The target was a phage tail assembly chaperone from Peptostreptococcus.

Target sequence: MENTDKKADKVIKKLTTAEILGRRDDFRKRSGLTQELFIPELGYSVSFRKPTSEECRISFGMDDDMSDLYILSECMTEPNLKDPELLKEFGCIDSPLDIVEKIFSAGEVYNIALSIMTFAGYTSKYDTVDELKNK

Starting minibinder sequence: MVEKEKVRELFNEAIEQIPEENQEEARKILDEFLEKSGGKIGILKIFKAFSEVIELAEPPVAKKLANELSEFLSSN

Folding the sequences together gives this model.
Amino acid sequence: MENTDKKADKVIKKLTTAEILGRRDDFRKRSGLTQELFIPELGYSVSFRKPTSEECRISFGMDDDMSDLYILSECMTEPNLKDPELLKEFGCIDSPLDIVEKIFSAGEVYNIALSIMTFAGYTSKYDTVDELKNK
Amino acid sequence: MVEKEKVRELFNEAIEQIPEENQEEARKILDEFLEKSGGKIGILKIFKAFSEVIELAEPPVAKKLANELSEFLSSN
Repeated sequence: MENTDKKADKVIKKLTTAEILGRRDDFRKRSGLTQELFIPELGYSVSFRKPTSEECRISFGMDDDMSDLYILSECMTEPNLKDPELLKEFGCIDSPLDIVEKIFSAGEVYNIALSIMTFAGYTSKYDTVDELKNK
Repeated sequence: MVEKEKVRELFNEAIEQIPEENQEEARKILDEFLEKSGGKIGILKIFKAFSEVIELAEPPVAKKLANELSEFLSSN
């Protein structure tokens, strides 16, 4: 397995229990990692984290027009779409998810939601180690 | 959001790749999903419903279908 060419050895490291324990703080931080995405129509970037399994489950149970809004509201880290001053200014205190479409167009919501799910790994293609050795 | 008819087309192509004995169940999943959906469907709902269909496929086909979903969503 590790007797492949040197390029494969550099790319493919095996995750062991000892490695996780030795780097436990790094593994604990993974859920907090964010991605920054440029929104061309606005000329600004936004940042988001990965949804938790619970957040995905909640979103899956919502109406079509609400599920993507919920994911943006929960996962966006900057801007903070739950900021009380922001919600008050846009009249969304009683209906907080309304803020999402006050800020973003329908197309932007689509593309941001897709980017969040992509960042979470829902669109990832996994290869076996043997598949990667075929280049 | 994605047009319902494009979503139906995606699912119909996926269902053809599922073992024949599971296709009726997959069509029931699709019919119920589309009945509850409006004319356009959000990303999260598509992921959820399609994952239920993928579970009815054999593993090599399930991997292929996951790739097809990713490609579909990226092109819309």

All structures and binding effects described here were computed rather than measured.

## Trial 1: Phe47Leu + Lys48Val + Asn76Phe

The Phe47Leu + Lys48Val + Asn76Phe variant's predicted binding fell short of the starting design's. In the binder's third helix, Phe47 had rested against the target's Met117, Tyr122 and Thr123, and Lys48 against target Phe60. The binder's terminal Asn76 had only grazed target Tyr110. The variant could not be placed reliably on the target, so the culprit was unclear, and the starting design was kept.

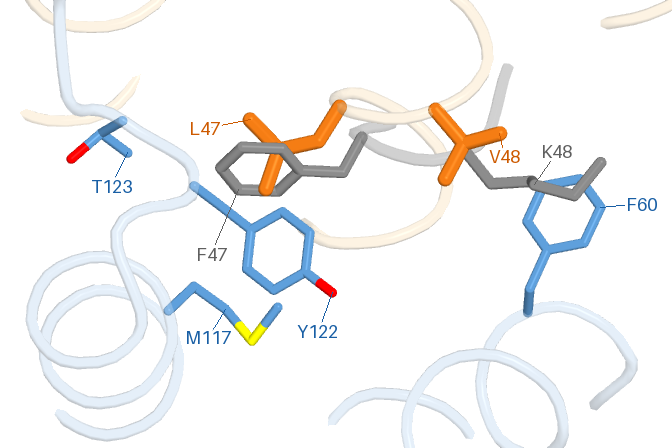
Phe47Leu + Lys48Val, with old side chains in gray, new ones in orange, and target Phe60, Met117, Tyr122 and Thr123 in blue. In every panel, a dashed line is a polar contact in that particular model; a bond that most other predictions lack is treated as absent in the text.

## Trial 2: Gly38Asn + Phe47Thr + Lys63Ile

Gly38Asn + Phe47Thr + Lys63Ile was predicted to impair binding severely, and gave no convincing complex. Binder Gly38 had made a backbone hydrogen bond to target Asp64, and binder Lys63 a salt bridge with target Glu131. Isoleucine cannot form that bridge, and threonine offers less nonpolar surface than phenylalanine, so several losses may have added up.

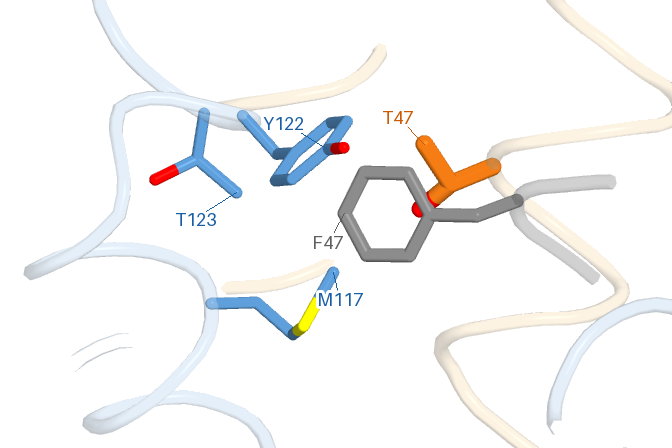
Phe47Thr beside target Met117, Tyr122 and Thr123.

## Trial 3: Lys48Arg + Lys63Glu

For modelled binding, Lys48Arg + Lys63Glu was harmful. Arginine preserved the positive charge beside target Phe60, whereas glutamate reversed the charge that had paired with target Glu131. Repulsion was a plausible cause, though there was no dependable bound structure to check it against.

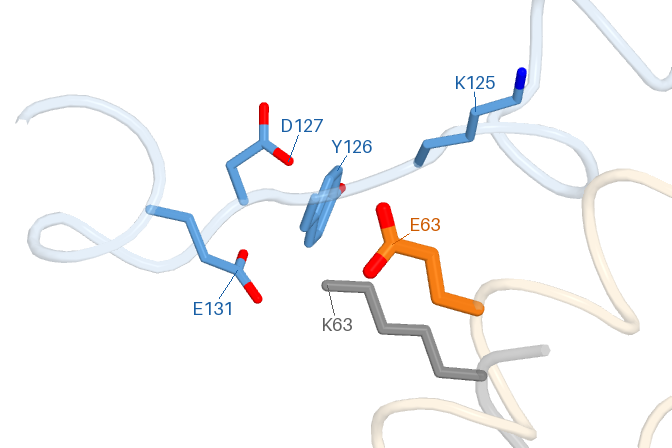
Lys63Glu near target Lys125, Tyr126, Asp127 and Glu131.

## Trial 4: Lys45Tyr

The Lys45Tyr variant was expected to bind worse, and its position on the target was uncertain. Binder Lys45 had formed a salt bridge with target Asp64, hydrogen-bonded to the backbone of target Met62, and touched target Phe60 and Ser67. A bulky, neutral ring probably suited this acidic spot less well than a flexible, positive side chain.

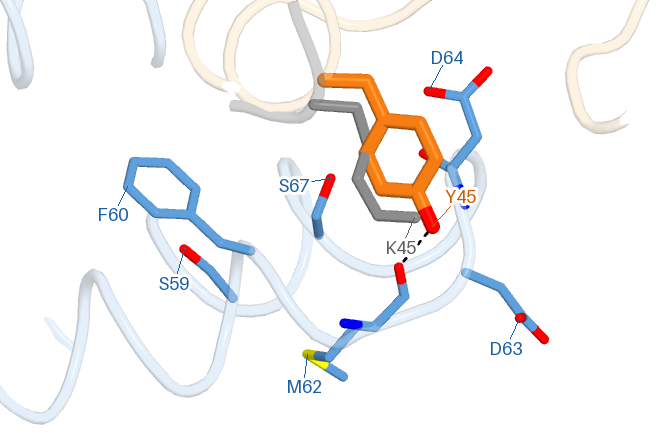
Lys45Tyr among target Phe60, Met62, Asp63, Asp64 and Ser67.

## Trial 5: Leu44Gln + Phe47Tyr

Applied to the best design so far, still the starting one, Leu44Gln + Phe47Tyr was roughly neutral for predicted binding and was not kept. Binder Tyr47 met the same target residues as the phenylalanine had. Binder Gln44 retained the target's Phe60, Ile71 and Met117, lost Asp68, and picked up Ser59 and Ser67. A new backbone hydrogen bond from binder Gly42 to target Asp64 may have helped offset the loss.

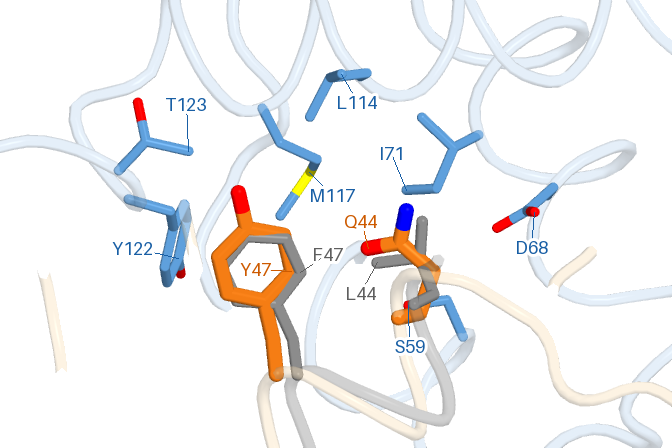
Leu44Gln + Phe47Tyr with target Ser59, Asp68, Ile71, Met117 and Tyr122.

## Trial 6: Phe47Ile

In computed binding, the Phe47Ile variant far outperformed the starting design and became the best design so far. Isoleucine held on to the target's Met117 and Tyr122 but let go of Thr123. Elsewhere, binder Ile43 reached target Leu114, and a salt bridge formed between binder Glu55 and target Lys125, while the one between binder Lys63 and target Glu131 disappeared. A compact, branched hydrophobic side chain may have let the helix settle better than the ring had.

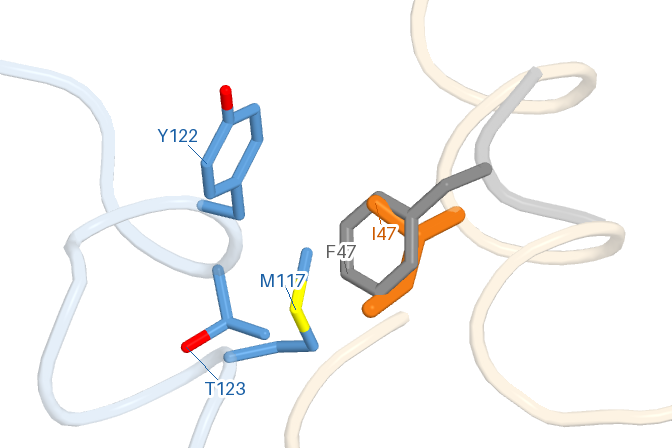
Phe47Ile beside target Met117, Tyr122 and Thr123.

## Trial 7: Pro59Phe + Phe72Met

Pro59Phe + Phe72Met was predicted to weaken binding greatly, leaving no trustworthy bound arrangement. Both positions lay in the binder's fourth helix, where Pro59 had only brushed target Glu131 and Phe72 had only brushed target Tyr110. Such faint contacts did not explain so large a drop.

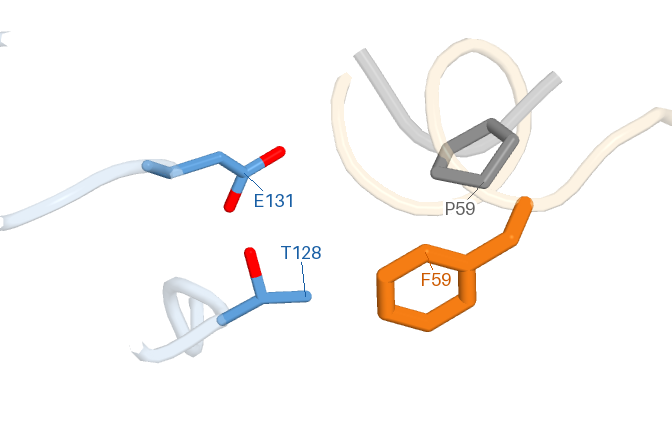
Pro59Phe near target Thr128 and Glu131.

## Trial 8: Ile43Asn + Lys45Gln

For predicted binding, Ile43Asn + Lys45Gln was very damaging, and no reliable complex emerged. Binder Ile43 had covered the target's Tyr110, Ala113 and Leu114, a largely nonpolar patch that asparagine would be expected to suit poorly. Glutamine also removed the positive charge next to target Asp64. Either replacement could have been responsible.

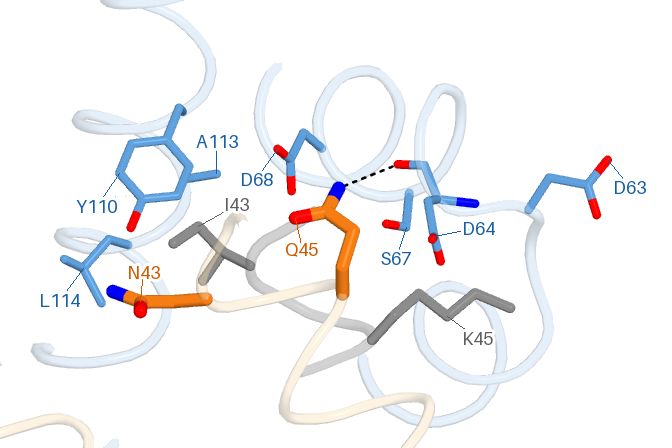
Ile43Asn + Lys45Gln with target Asp64, Asp68, Tyr110, Ala113 and Leu114.

## Trial 9: Lys45Ala + Ala66Met

With Lys45Ala + Ala66Met, the modelled interface bound far worse. Binder Ala45 still touched target Asp64 but lost target Phe60 and the hydrogen bond to the backbone of target Met62. The bond from binder Gly38 to target Asp64 went too, as did the salt bridge from binder Glu55. New contacts, including binder Met66 against target Thr123, apparently could not compensate.

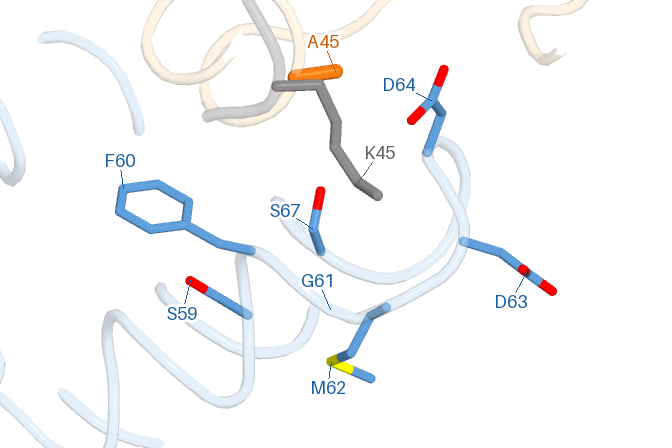
Lys45Ala among target Phe60, Met62, Asp64 and Ser67.

## Trial 10: Asn12Glu + Ile43Val + Leu44Met

Applied to the best design so far, Asn12Glu + Ile43Val + Leu44Met strongly favored predicted binding, and all three were carried forward alongside Ile47. Binder Val43 kept isoleucine's partners with a smaller side chain. Binder Met44 kept the target's Phe60, Asp68, Ile71 and Met117 and added Ser67, which binder Lys45 now touched again.

Flexible methionine next to compact valine may have fitted the surface more closely. Binder Glu12, in the first helix, made no lasting target contact, but the three effects were not separated.

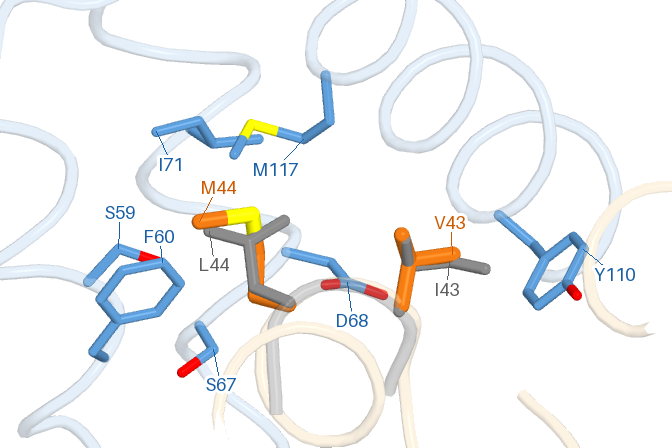
Ile43Val + Leu44Met with target Phe60, Ser67, Asp68, Ile71, Tyr110 and Met117.

## Trial 11: Ser37Ala + Phe72Tyr

The Ser37Ala + Phe72Tyr variant's computed binding lagged far behind that of the best design so far. Binder position 37, in a loop, skimmed target Asp64 both before and after, while binder position 72 lost a marginal contact with target Tyr110. These small differences left the result unexplained.

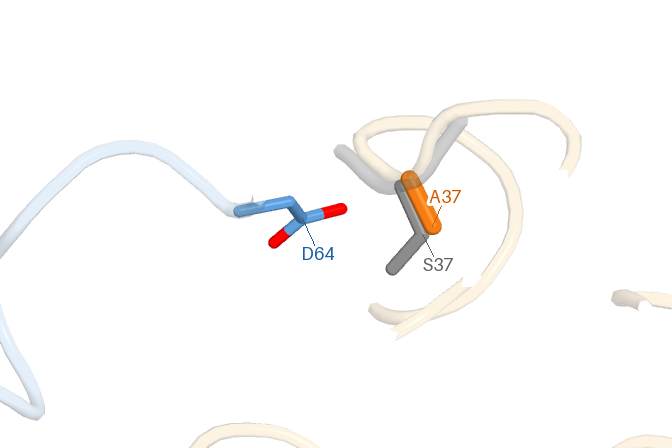
Ser37Ala next to target Asp64.

## Trial 12: Gly38Glu + Val43Asp + Lys63Arg

Gly38Glu + Val43Asp + Lys63Arg was expected to impair binding badly, and the binder found no well-defined position. Binder Gly38 and Val43 had made backbone hydrogen bonds to target Asp64 and Asp68, respectively, so both new acids risked repulsion. Aspartate was also a poor chemical match for target Ala113 and Leu114. Arginine, which preserved the charge that had paired with target Asp127, seemed the mildest change.

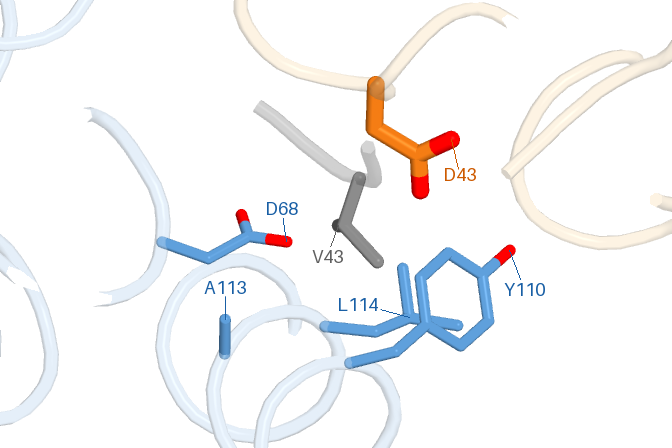
Val43Asp beside target Asp68, Tyr110, Ala113 and Leu114.

## Trial 13: Ile47Arg + Lys48Arg

For modelled binding, Ile47Arg + Lys48Arg was highly detrimental, with no credible complex to inspect. Burying a charge where binder Ile47 had met target Met117 and Tyr122 would probably be costly. Lys48Arg, beside target Phe60, was more conservative, but it had also featured in the third trial's decline and could not be cleared.

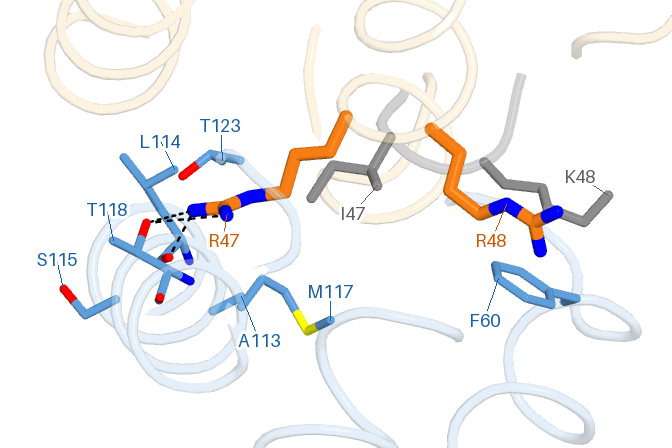
Ile47Arg + Lys48Arg with target Phe60, Leu114, Met117 and Thr123.

## Trial 14: Lys45His + Ala66Gly

The Lys45His + Ala66Gly variant was predicted to bind about as well as the best design so far, and was not adopted. Binder His45 preserved the hydrogen bond to the backbone of target Met62, gave up one to the backbone of target Phe60, and gained one to target Asp64. Binder position 66 still only grazed target Thr123 and Lys125. Histidine's hydrogen bonds may have let it stand in for lysine.

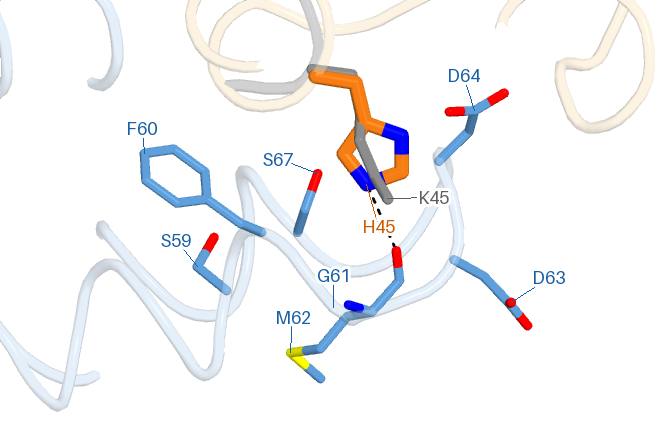
Lys45His among target Phe60, Met62, Asp63, Asp64 and Ser67.

## Trial 15: Val43Ala + Ile47Phe

Introduced into the best design so far, Val43Ala + Ile47Phe strongly disfavored computed binding. Binder Ala43 kept the target's Asp68 and Tyr110 but no longer reached Ala113 or Leu114, suggesting that it was too small. Binder Phe47 added a contact with target Phe60, yet it also undid the favorable replacement of the sixth trial. Both changes may have contributed.

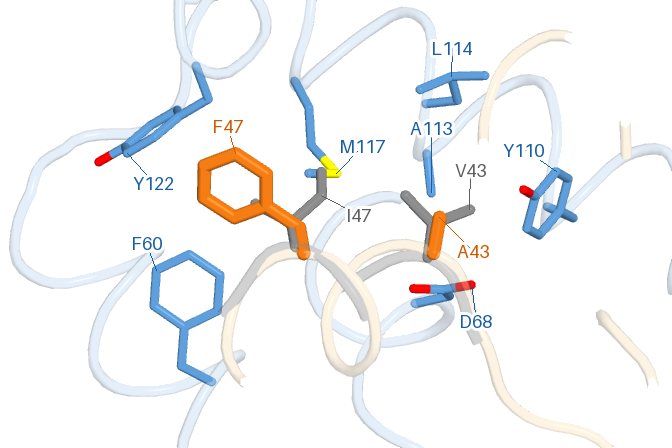
Val43Ala + Ile47Phe with target Phe60, Tyr110, Ala113, Leu114, Met117 and Tyr122.

## Trial 16: Met44Trp + Lys45Gly

In predicted binding, the Met44Trp + Lys45Gly variant underperformed the best design so far by a wide margin, and its placement was unresolved. Binder Met44 had nestled among the target's Phe60, Ser67, Asp68, Ile71 and Met117, where tryptophan may have been too bulky. Glycine, meanwhile, removed the side chain that had hydrogen-bonded to the target backbone at Phe60 and Met62, and could have loosened the binder's helix.

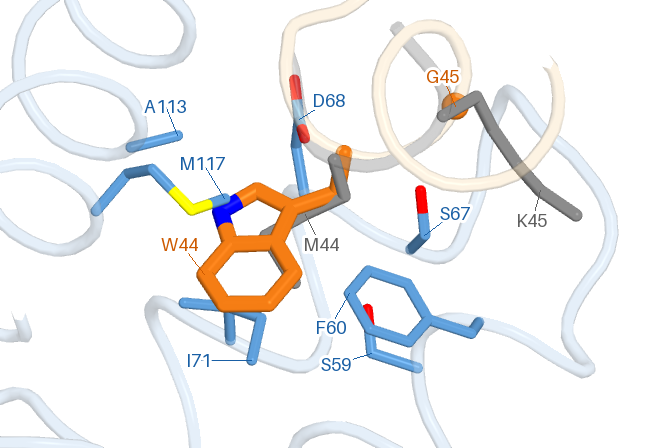
Met44Trp + Lys45Gly with target Phe60, Ser67, Asp68, Ile71 and Met117.

## Trial 17: Gly39Glu + Val43Ile + Met44Leu

Gly39Glu + Val43Ile + Met44Leu was predicted to reduce binding sharply. With binder positions 43 and 44 back to their starting residues, Ile43 missed target Ala113 and Leu44 missed target Ser67. Binder Lys45 gained a salt bridge with target Asp64 but lost its hold on target Ser67 and the Phe60 backbone. This supported a role for the valine and methionine pair, although binder Gly39Glu could have disturbed its loop without any steady target contact.

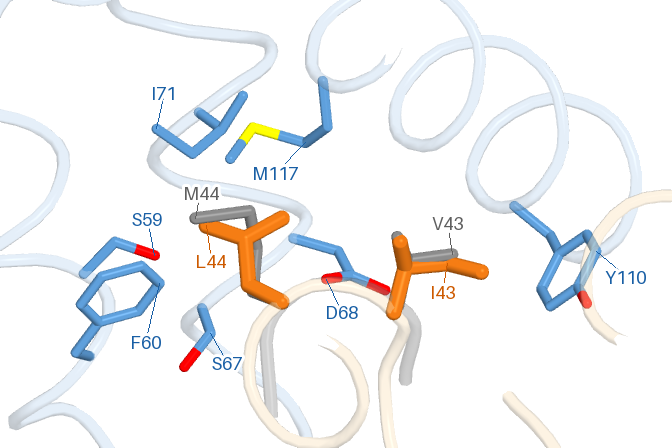
Val43Ile + Met44Leu with target Phe60, Ser67, Asp68, Ile71, Tyr110 and Met117.

## Trial 18: Ile54Gln + Asn76Gln

For computed binding, Ile54Gln + Asn76Gln was beneficial, and both replacements were kept. Two glancing contacts became firmer: binder Gln54, in the third helix, settled against target Lys125, and binder Gln76 against target Tyr110. Glutamine's polarity may have suited the lysine, and its extra length over asparagine may have helped it reach the tyrosine. Neither replacement was tested alone.

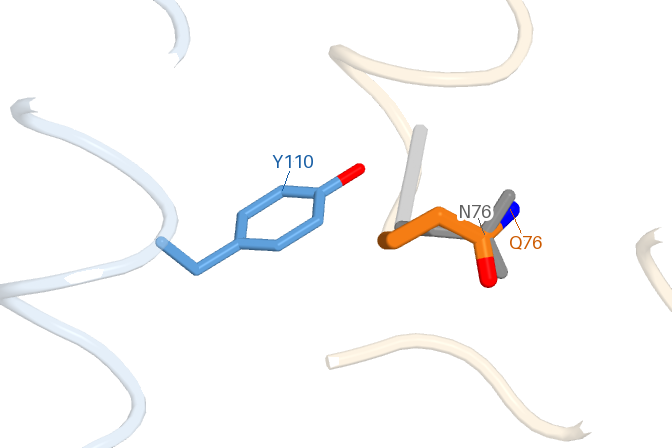
Asn76Gln next to target Tyr110.

## Trial 19: Pro60His

With Pro60His, the modelled interface bound much as before, and the replacement was not kept. Binder Pro60 had been in only faint contact with target Glu131, and histidine found no consistent partner. The position probably lay too far toward the edge for this change to matter.

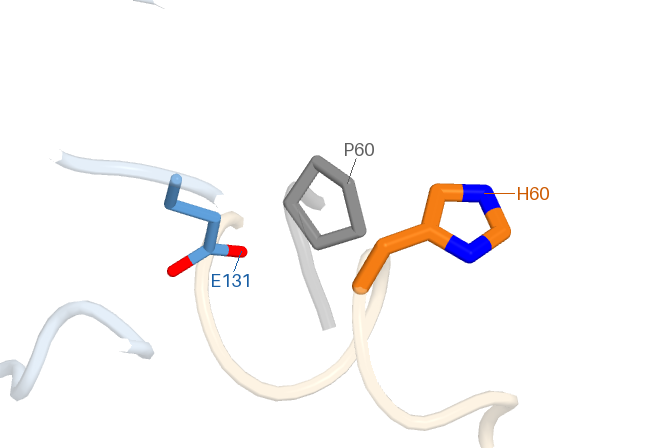
Pro60His near target Glu131.

## What the predictions favored

The best design overall came from trial 18 and carried Asn12Glu + Ile43Val + Leu44Met + Phe47Ile + Ile54Gln + Asn76Gln. It had a confidently modelled interface and was predicted to bind far better than the starting design.

Final sequence: MVEKEKVRELFEEAIEQIPEENQEEARKILDEFLEKSGGKIGVMKIIKAFSEVQELAEPPVAKKLANELSEFLSSQ

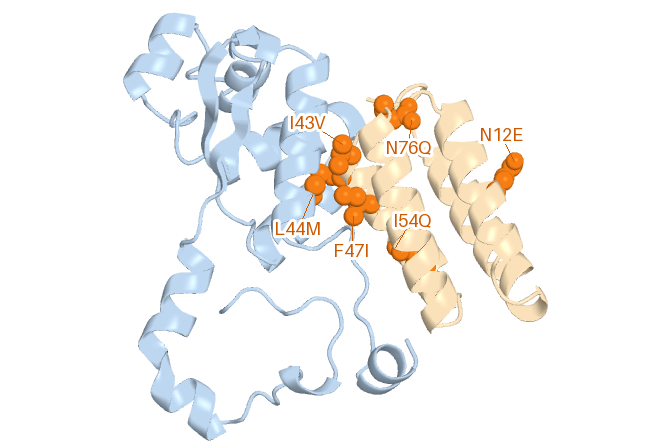
The final complex, with the target in pale blue, the binder in pale orange, and side chains that differ from the start as orange spheres.

The binder's third helix carried the core of the interface, and the predictions favored medium-sized hydrophobic side chains at three of its positions. Val43 lay against the target's Tyr110, Ala113 and Leu114, Met44 against the target's Phe60, Ile71 and Met117, and Ile47 against the target's Met117 and Tyr122. Of these, only isoleucine's advantage over phenylalanine at 47 was shown in isolation. Binder position 45 did best with a side chain that hydrogen-bonded to the backbone of target Met62, as lysine and histidine both did.

Around that core, the favored design kept backbone hydrogen bonds from binder Gly38 to target Asp64 and from binder Val43 and Met44 to target Asp68. Binder Lys48 rested on target Phe60, binder Leu73 on target Leu114, and binder Lys63 paired with target Asp127. Glutamines at binder positions 54 and 76 together gave a further predicted gain.

The predictions argued against tyrosine at binder position 45. Less directly, since the replacements came in groups, they also argued against acids facing target Asp64 and Asp68 and, on the binder, against polar or very small residues at 43, tryptophan at 44, alanine or glycine at 45, and threonine or arginine at 47. Even lightly touching positions called for care: both variants that replaced binder Phe72 were predicted to bind far worse.